# Shaping an antibody interface against YtxJ

The starting design is an antibody Fv that sits across a glutamate-rich helix and the neighbouring strands of YtxJ, a bacillithiol system redox-active protein from Bacillales. All structures and binding effects here come from computational prediction, not laboratory measurement.

Target: MVMSKIETEEQFNELLKEDTFLLFKHSVTCPVSAEAFEQYERYILENEQLKTAYLAVQEARPLSNYVAETFDVKHQSPQAILFKSGKPAWNESHWRITYDSLSKAITE

Starting design: VH: QVQLQQSGSEMARPGASVKLPCKASGDDLTLGNMHWVKQRHGHGPEWIGNIYTVAEYTNYAEKFKNKVTLTVDRSSRTVYMHLSRLTSEDSAVYYCTRRQTSLDQYYWGQGTSLTVSS VL: DILMTQTPLSLPVSLGDQASISCRSSQNLLTGGGYNALEWYLQRPGQSPKLLIYKASNRYSGVPDRFSGSGSGTDFTLKISRVEAEDLGIYYCFQSLFPSHTFGGGTKLEIK

Here is the predicted structure of the unmutated complex.
């Protein structure tokens, strides 16, 4: 599988050990999140070497809160958060999550 | 351009299960966000569910969540709709449709006619 | 589920007439992206649904400009400025706001 669905802190913390790790927070009750998810899928399909995971906020709210609180990144949904060496390096939300913004963040 | 290829007709007996394919062809390498729609003869269409084909994340209408399972085989560029415990009420045309709203892309298959009879 | 109510159920016309079809949703369809999650489809006998309008007002590729969609929030209208024989069939509105997505009950456009 090209990307993992995660629900627990243990799953998240294991992925955080990677040099570069992209987390996507998806909301099933938000059409903007559906569009962002489409952009994220396009990016990941063309960049399969990237370590990445998604959570569905409605199914994994404790994990979503843990990430926001632990790393002091204000919760948004949809939201993409790029971790480098275990620290948040970039995040975006809503319509600003695009193939291009993901590519720019990951390759710079 | 993308074309969605569905089987034309499928037959099954009550109580059985079927697996309806929707195969993407053309120059697009992705399956994207694939949706399914049911339409019984003489009735309006009903949304069944969707699958995000890279994440394999699914959503189902409540009335179908215990009837339908969506799966994907990305290597064959095919999405499958699994229907279980068939009854005559499952006799319908089933459409697959690729809906990439972020790209304003909407493609429809021609439908599979499923007949469930003794 | 979001209820989609179409009126009228049947719309008899003469060729060349203007036709107007209404769709009302039980919830506001305006998204955070600034568009309405509303589509219009035409289904001719024996055929799959054909997308006419997406995001409430955008004509899909290949759709004649005699078709126009308007409205926002909960009230939407599809207009056909000059009905042609190929326009006959059943029209459905469809909300794509979030799952479970729903269709309207349909409006049959037919000759008087």
């Amino acid at each position: 599988m090209v990307m993992s669905k995660i629900e627990t802190e243990e799953q998240f913390n294991e992925l955080l050990k990677e040099d570069t790790f992209l987390l996507f927070k998806h909301s099933v009750t938000c059409p903007v999140s559906a569009e962002a998810f489409e952009q994220y899928e396009r990016y990941i399909l063309e960049n399969e070497q990237l370590k990445t995971a998604y959570l569905a906020v409605q199914e994994a709210r404790p994990l979503s809160n843990y990430v926001a609180e632990t790393f002091d990144v204000k919760h948004q949904s949809p939201q993409a958060i790029l971790f480098k060496s275990g620290k948040p390096a970039w995040n975006e939300s809503h319509w600003r999550i695009t193939y291009d913004s993901l590519s720019k963040a990951i390759t710079e | 351009q993308v074309q969605l290829q569905q089987s034309g007709s499928e037959m099954a007996r009550p109580g059985a299960s079927v697996k309806l394919p929707c195969k993407a062809s053309g120059d697009d390498l992705t399956l994207g966000n694939m949706h399914w729609v049911k339409q019984r003869h003489g009735h309006g269409p009903e949304w069944i569910g969707n699958i995000y084909t890279v994440a394999e994340y699914t959503n189902y209408a409540e009335k179908f969540k215990n009837k339908v399972t969506l799966t994907v085989d990305r290597s064959s560029r095919t999405v499958y709709m699994h229907l279980s415990r068939l009854t005559s009420e499952d006799s319908a045309v089933y459409y697959c449709t690729r809906r990439q709203t972020s790209l304003d892309q909407y493609y429809w298959g021609q439908g599979t006619s499923l007949t469930v009879s003794s | 589920d979001i209820l989609m109510t179409q009126t009228p159920l049947s719309l008899p016309v003469s060729l060349g007439d203007q036709a107007s079809i209404s769709c009302r949703s039980s919830q506001n369809l305006l998204t955070g992206g600034g568009y309405n999650a509303l589509e219009w489809y035409l289904q001719r006998p024996g055929q799959s649904p054909k997308l006419l309008i997406y995001k409430a007002s955008n004509r899909y590729s290949g759709v004649p400009d005699r078709f126009s969609g308007s409205g926002s929030g909960t009230d939407f209208t599809l207009k056909i400025s000059r009905v042609e024989a190929e326009d006959l069939g059943i029209y459905y509105c469809f909300q794509s706001l979030f799952p479970s997505h729903t269709f309207g009950g349909g409006t049959k456009l037919e000759i008087k």

Binder residues carry H: (heavy) or L: (light), and unprefixed residues are the target's. Numbering is sequential along each chain, not by an antibody scheme.

CDR-H2 covers Phe37, Glu41 and the strands, while CDR-H1 reaches Leu45. CDR-H3 hydrogen-bonds to Glu38, and the light chain meets Thr29, Pro31 and Glu35. Each step mutates the working design, the best so far, and only predicted improvements are carried forward.

## The strands and central helix

Step 1 combines H:G32Y, H:Y57F and L:Y35Q, and predicted binding deteriorates sharply. Phenylalanine lacks the hydroxyl that H:Tyr57 offers Glu59, and L:Tyr35 is a hydrogen-bond partner of Glu35. Disturbing either could matter, but the variant has no reliable pose to show this.

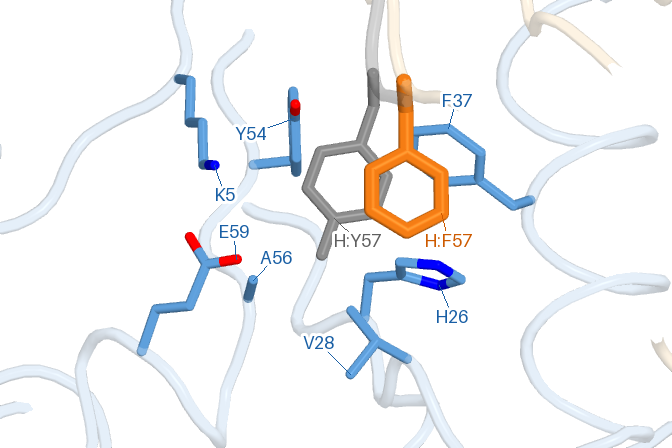
H:Y57F near His26, Tyr54 and Glu59, with the old side chain gray, the new one orange and target residues blue. These views use one predicted model apiece and draw its polar contacts as dashes; a bond that most other predictions lack is treated as absent in the text.

With H:Y57L and H:N59E, step 2 is predicted to bind far more loosely. Its placement is uncertain. Leucine gives up the ring lying against Lys5, His26 and Tyr54, while the glutamate, at a position grazing Val28, adds negative charge against an acidic target.

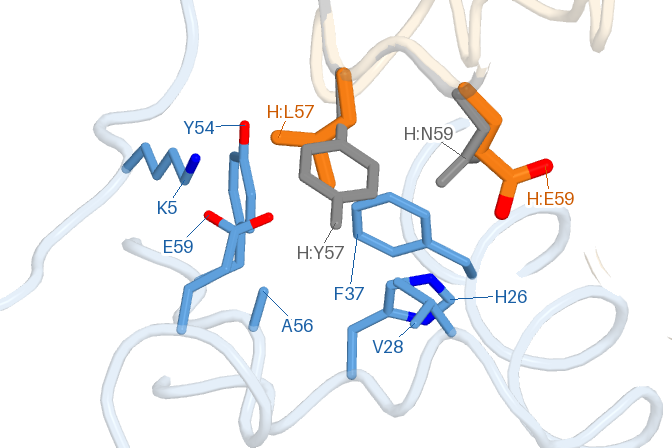
H:Y57L and H:N59E laid onto the earlier pose, near His26, Val28 and Glu59.

Carrying H:L29M, H:Y52F and H:Y57P, step 3 is expected to attach less firmly. H:Phe52 adds contact with Ala34 and Glu38, while H:Met29 finds no steady partner. Proline retains only Phe37 and Tyr54 from the tyrosine's broad footprint and loses the Glu59 bond, a plausible cause.

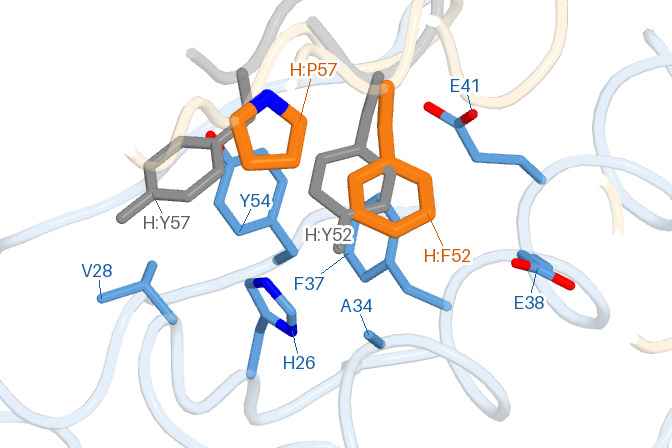
H:Y57P and H:Y52F near Phe37, Glu41 and Tyr54.

For H:T53R, H:E56W and H:T101R in step 4, computed binding deteriorates greatly. No dependable pose emerges. H:Thr101 normally rests on Glu35 with its backbone bonded to Glu38, so arginine may crowd that fit despite its complementary charge, though all three mutations add bulk.

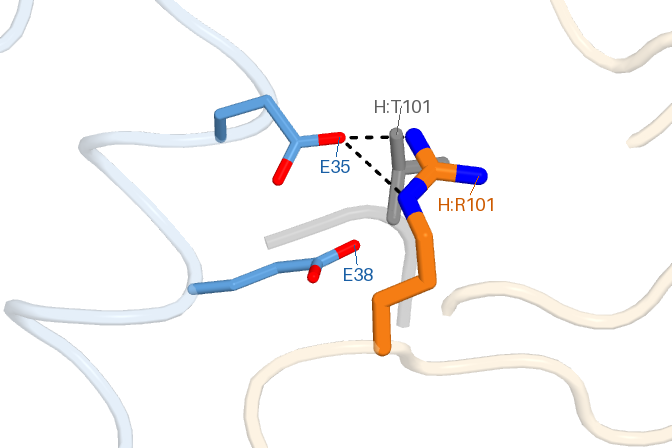
H:T101R beside Glu35 and Glu38.

## The Trp95 edge

Step 5 introduces L:G32S and L:G34R and is predicted to bind more tightly. L:Gly32 only brushes Val32 and Trp95, and L:Gly34 makes no lasting contact. Both replacements lie against Trp95, probably giving its broad indole ring the packing surface that glycine lacks. Both join the working design.

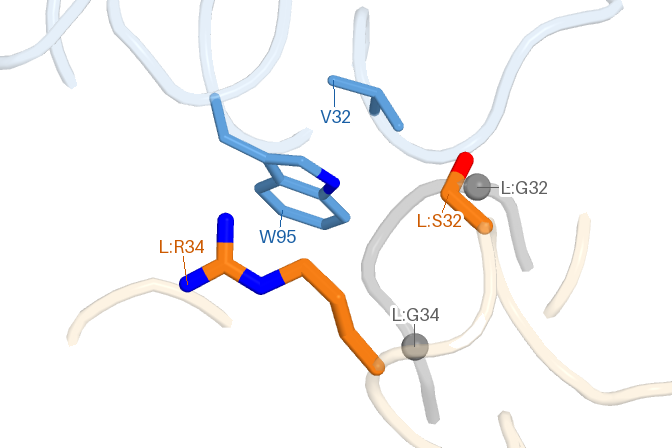
L:G32S and L:G34R beside Val32 and Trp95.

## Around Glu41 and the strands

Carrying H:T30Y and H:A55S, step 6 is expected to attach more firmly. Where threonine meets only Leu45, H:Tyr30 also reaches Arg42 and hydrogen-bonds to Glu41. H:Ser55 preserves alanine's fit against Met3, Phe37 and Tyr54, losing a backbone bond to Tyr54 but gaining a side-chain bond to Glu41. Hydroxyl donors appear to suit this carboxylate, and both mutations are kept.

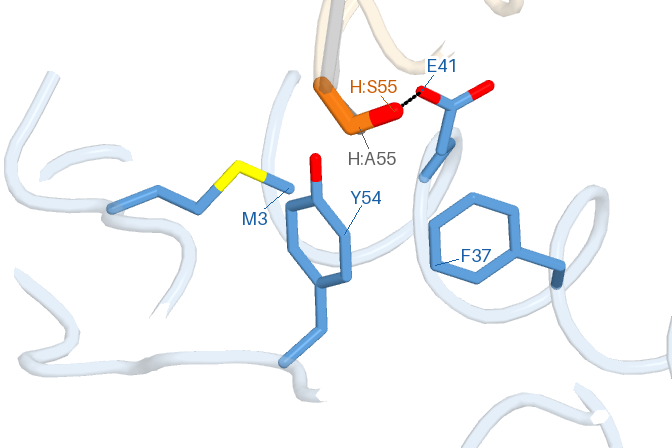
H:A55S among Met3, Phe37, Glu41 and Tyr54.

For H:E56R and H:Y57L in step 7, predicted binding deteriorates. H:Glu56 is marginal to the interface, and arginine there engages nothing consistently. Leucine touches only Phe37, abandoning the strands and Glu59, which seems the likelier cost.

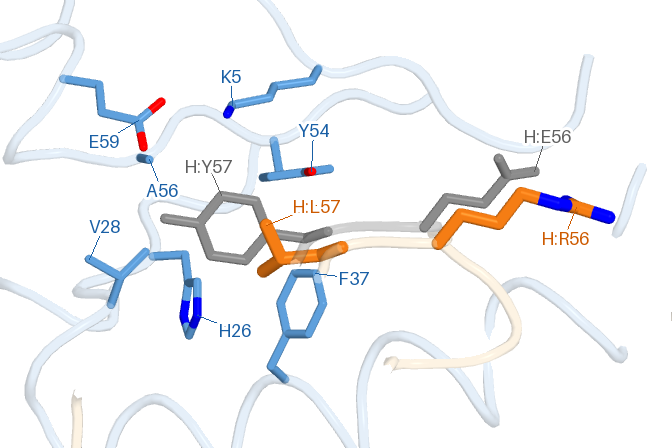
H:Y57L and H:E56R near Lys5, Phe37, Tyr54 and Glu59.

## The two ends of the helix

With H:L29K, H:Q100E and L:T31V, step 8 is predicted to bind more tightly. H:Lys29 keeps leucine's contact with Leu45 and adds a salt bridge to Glu48. H:Glu100 trades a hydrogen bond to Glu38 for a salt bridge to Arg42, though it remains near Glu38's like charge. L:Val31 extends the packing from Pro31 to Trp95. Any of these could contribute, and all three are retained.

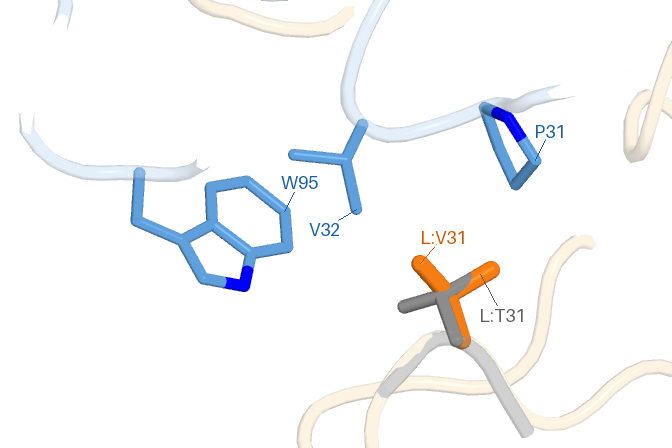
L:T31V near Pro31, Val32 and Trp95.

## CDR-H2 and the helix face

Carrying H:Y57I and H:E100H, step 9 is expected to attach much less firmly. Isoleucine meets Phe37 and Tyr54 but misses Lys5, His26, Ala56 and Glu59. Histidine forfeits the Arg42 salt bridge, and neighbouring H:Thr101 loses its hold on Glu35 and Glu38, suggesting damage in both loops.

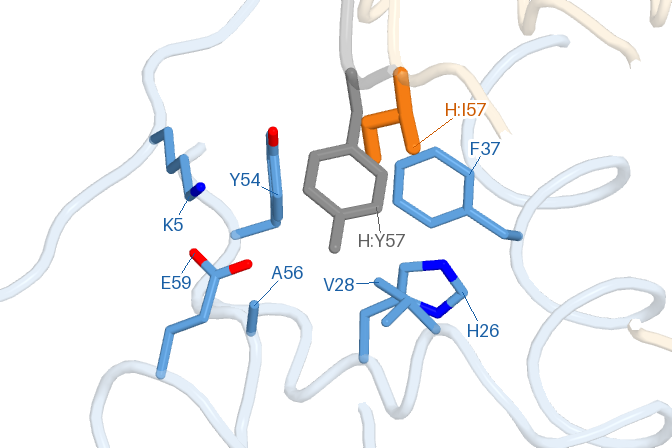
H:Y57I near His26, Phe37, Tyr54 and Glu59.

For H:S55R and L:R34G in step 10, modelled binding deteriorates severely. The variant cannot be placed with confidence. Arginine may be too large for serine's niche beside Met3, Phe37 and Tyr54, while glycine removes a side chain from the Trp95 contact.

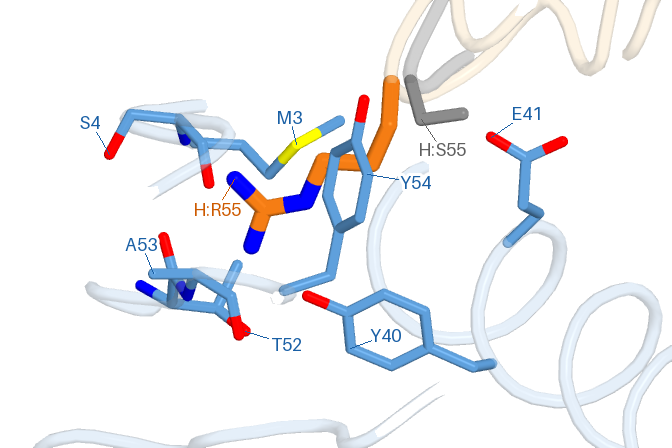
H:S55R laid onto the earlier pose, near Met3, Tyr40, Glu41 and Tyr54.

Step 11 pairs H:V54R with H:T101S and is predicted to bind far more loosely. Serine keeps threonine's contacts and adds a hydrogen bond to Glu35. Suspicion therefore falls on arginine, which still meets Ile44 and Leu45 but loses Met1 and Glu41, including the backbone bond. H:Tyr30 also leaves Glu41.

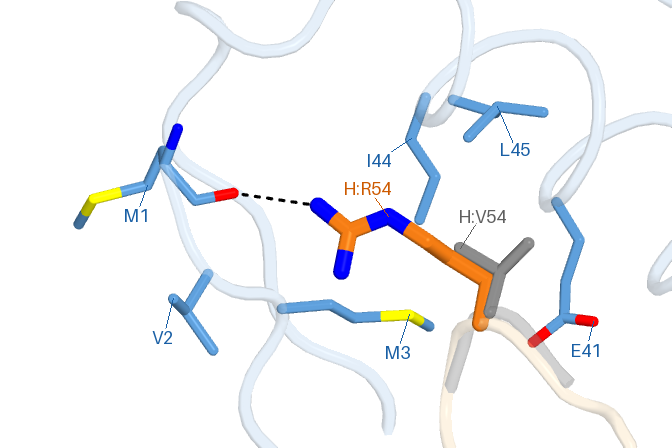
H:V54R near Met1, Glu41, Ile44 and Leu45.

Carrying H:Y52N and H:N59F, step 12 is expected to attach far less firmly. H:Phe59 gains packing against Val28 and Thr29. H:Asn52 hydrogen-bonds to Glu41 but no longer covers Phe37, and H:Val54 loses its backbone bond to Glu41. A short polar side chain may be unable to support the loop as tyrosine does.

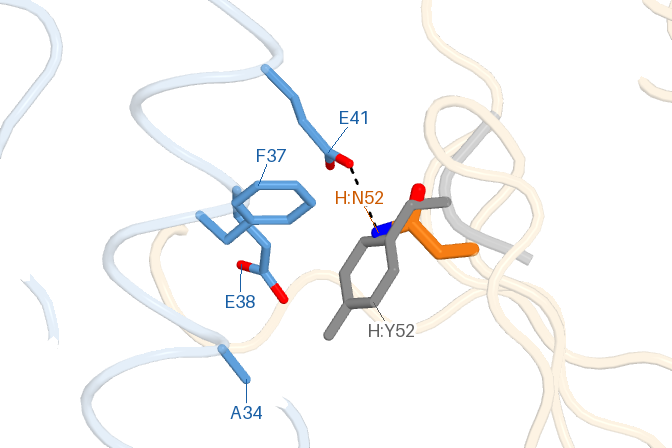
H:Y52N near Ala34, Phe37, Glu38 and Glu41.

## The light-chain rim and heavy-chain centre

For H:E100Q and L:S32H in step 13, predicted binding holds steady. Glutamine gives up the Arg42 salt bridge but also relieves the like charge beside Glu38. Histidine adds Val32 to serine's Trp95 contact. These effects may be small or may cancel, and neither mutation is kept.

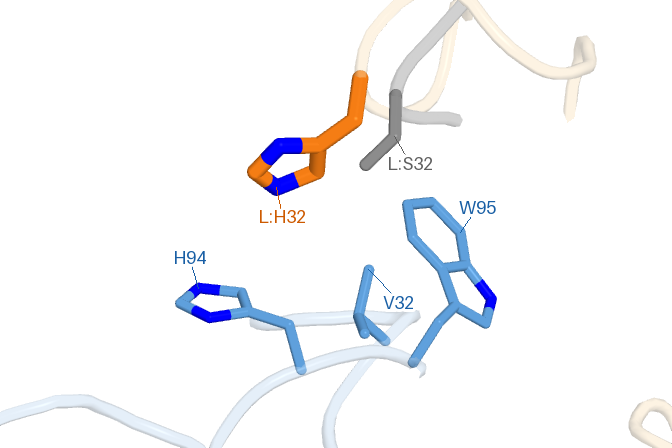
L:S32H beside Val32, His94 and Trp95.

With H:Y30H, H:V54D and L:L97R, step 14 is predicted to bind much more loosely. Without a trustworthy pose, only chemistry offers clues. Aspartate brings negative charge to a largely nonpolar site beside Glu41, histidine shortens the reach of position H:30, and arginine replaces a hydrophobic partner of Pro31.

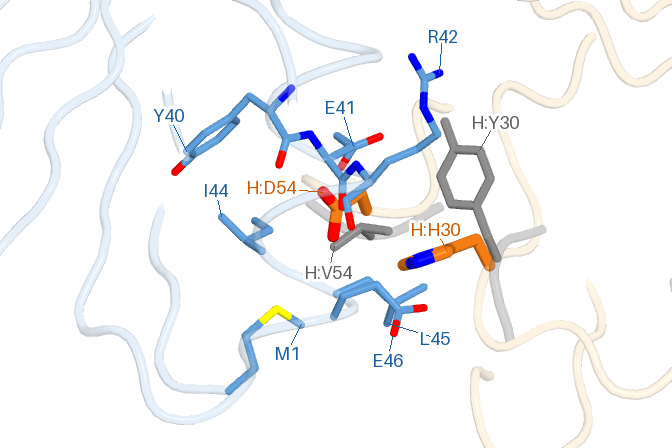
H:V54D and H:Y30H laid onto the earlier pose, near Glu41, Arg42, Ile44 and Leu45.

Carrying H:Y52R, L:S32K and L:R34V, step 15 is expected to attach about as firmly as the working design. Arginine covers Phe37 and Glu41 as tyrosine does, suggesting that reach matters more than aromaticity here. Both light-chain replacements keep Trp95, and lysine adds Val32. The working design stays unchanged.

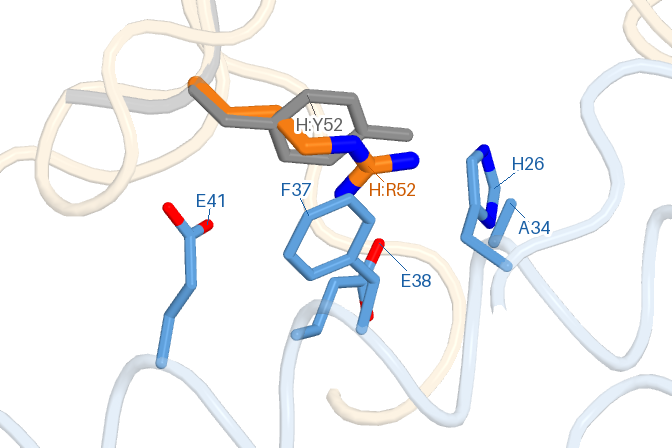
H:Y52R near Phe37, Glu38 and Glu41.

## The whole interface

The best design carries H:L29K, H:T30Y, H:A55S, H:Q100E, L:T31V, L:G32S and L:G34R. Its interface is confidently modelled, and its predicted binding is far better than the starting design's.

Final design: VH: QVQLQQSGSEMARPGASVKLPCKASGDDKYLGNMHWVKQRHGHGPEWIGNIYTVSEYTNYAEKFKNKVTLTVDRSSRTVYMHLSRLTSEDSAVYYCTRRETSLDQYYWGQGTSLTVSS VL: DILMTQTPLSLPVSLGDQASISCRSSQNLLVSGRYNALEWYLQRPGQSPKLLIYKASNRYSGVPDRFSGSGSGTDFTLKISRVEAEDLGIYYCFQSLFPSHTFGGGTKLEIK

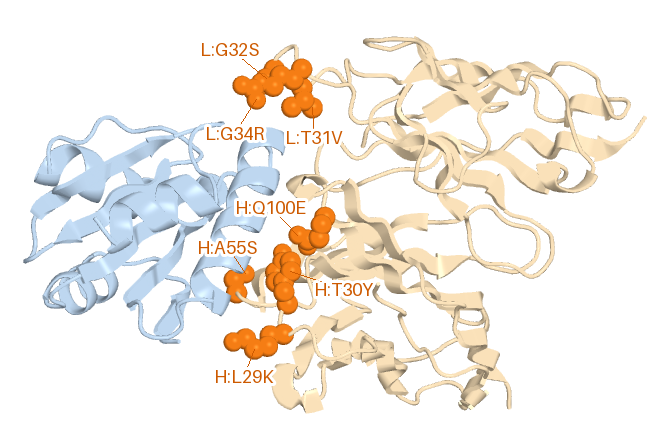
The final complex, with the target pale blue, the binder pale orange and side chains that differ from the start as orange spheres.

Because mutations always arrive in groups, preferences at single positions are inferences. The predictions favor a CDR-H2 core with tyrosine at H:57 spanning the strands to Glu59, a small hydroxyl residue at H:55, a compact hydrophobe at H:54, and enough length at H:52 to cover Phe37.

Around that core, they favor tyrosine at H:30 along the helix, lysine at H:29 facing Glu48, preserved hydrogen bonds to Glu35 and Glu38, and side chains at L:31, L:32 and L:34 against Trp95. The last two positions appear to accept varied chemistry.

They disfavor every combination that replaces H:Tyr57, charges H:54, puts arginine at H:55 or shrinks H:52 to asparagine. Although this surface is acidic, positive charge seems useful only where the side chain also fits.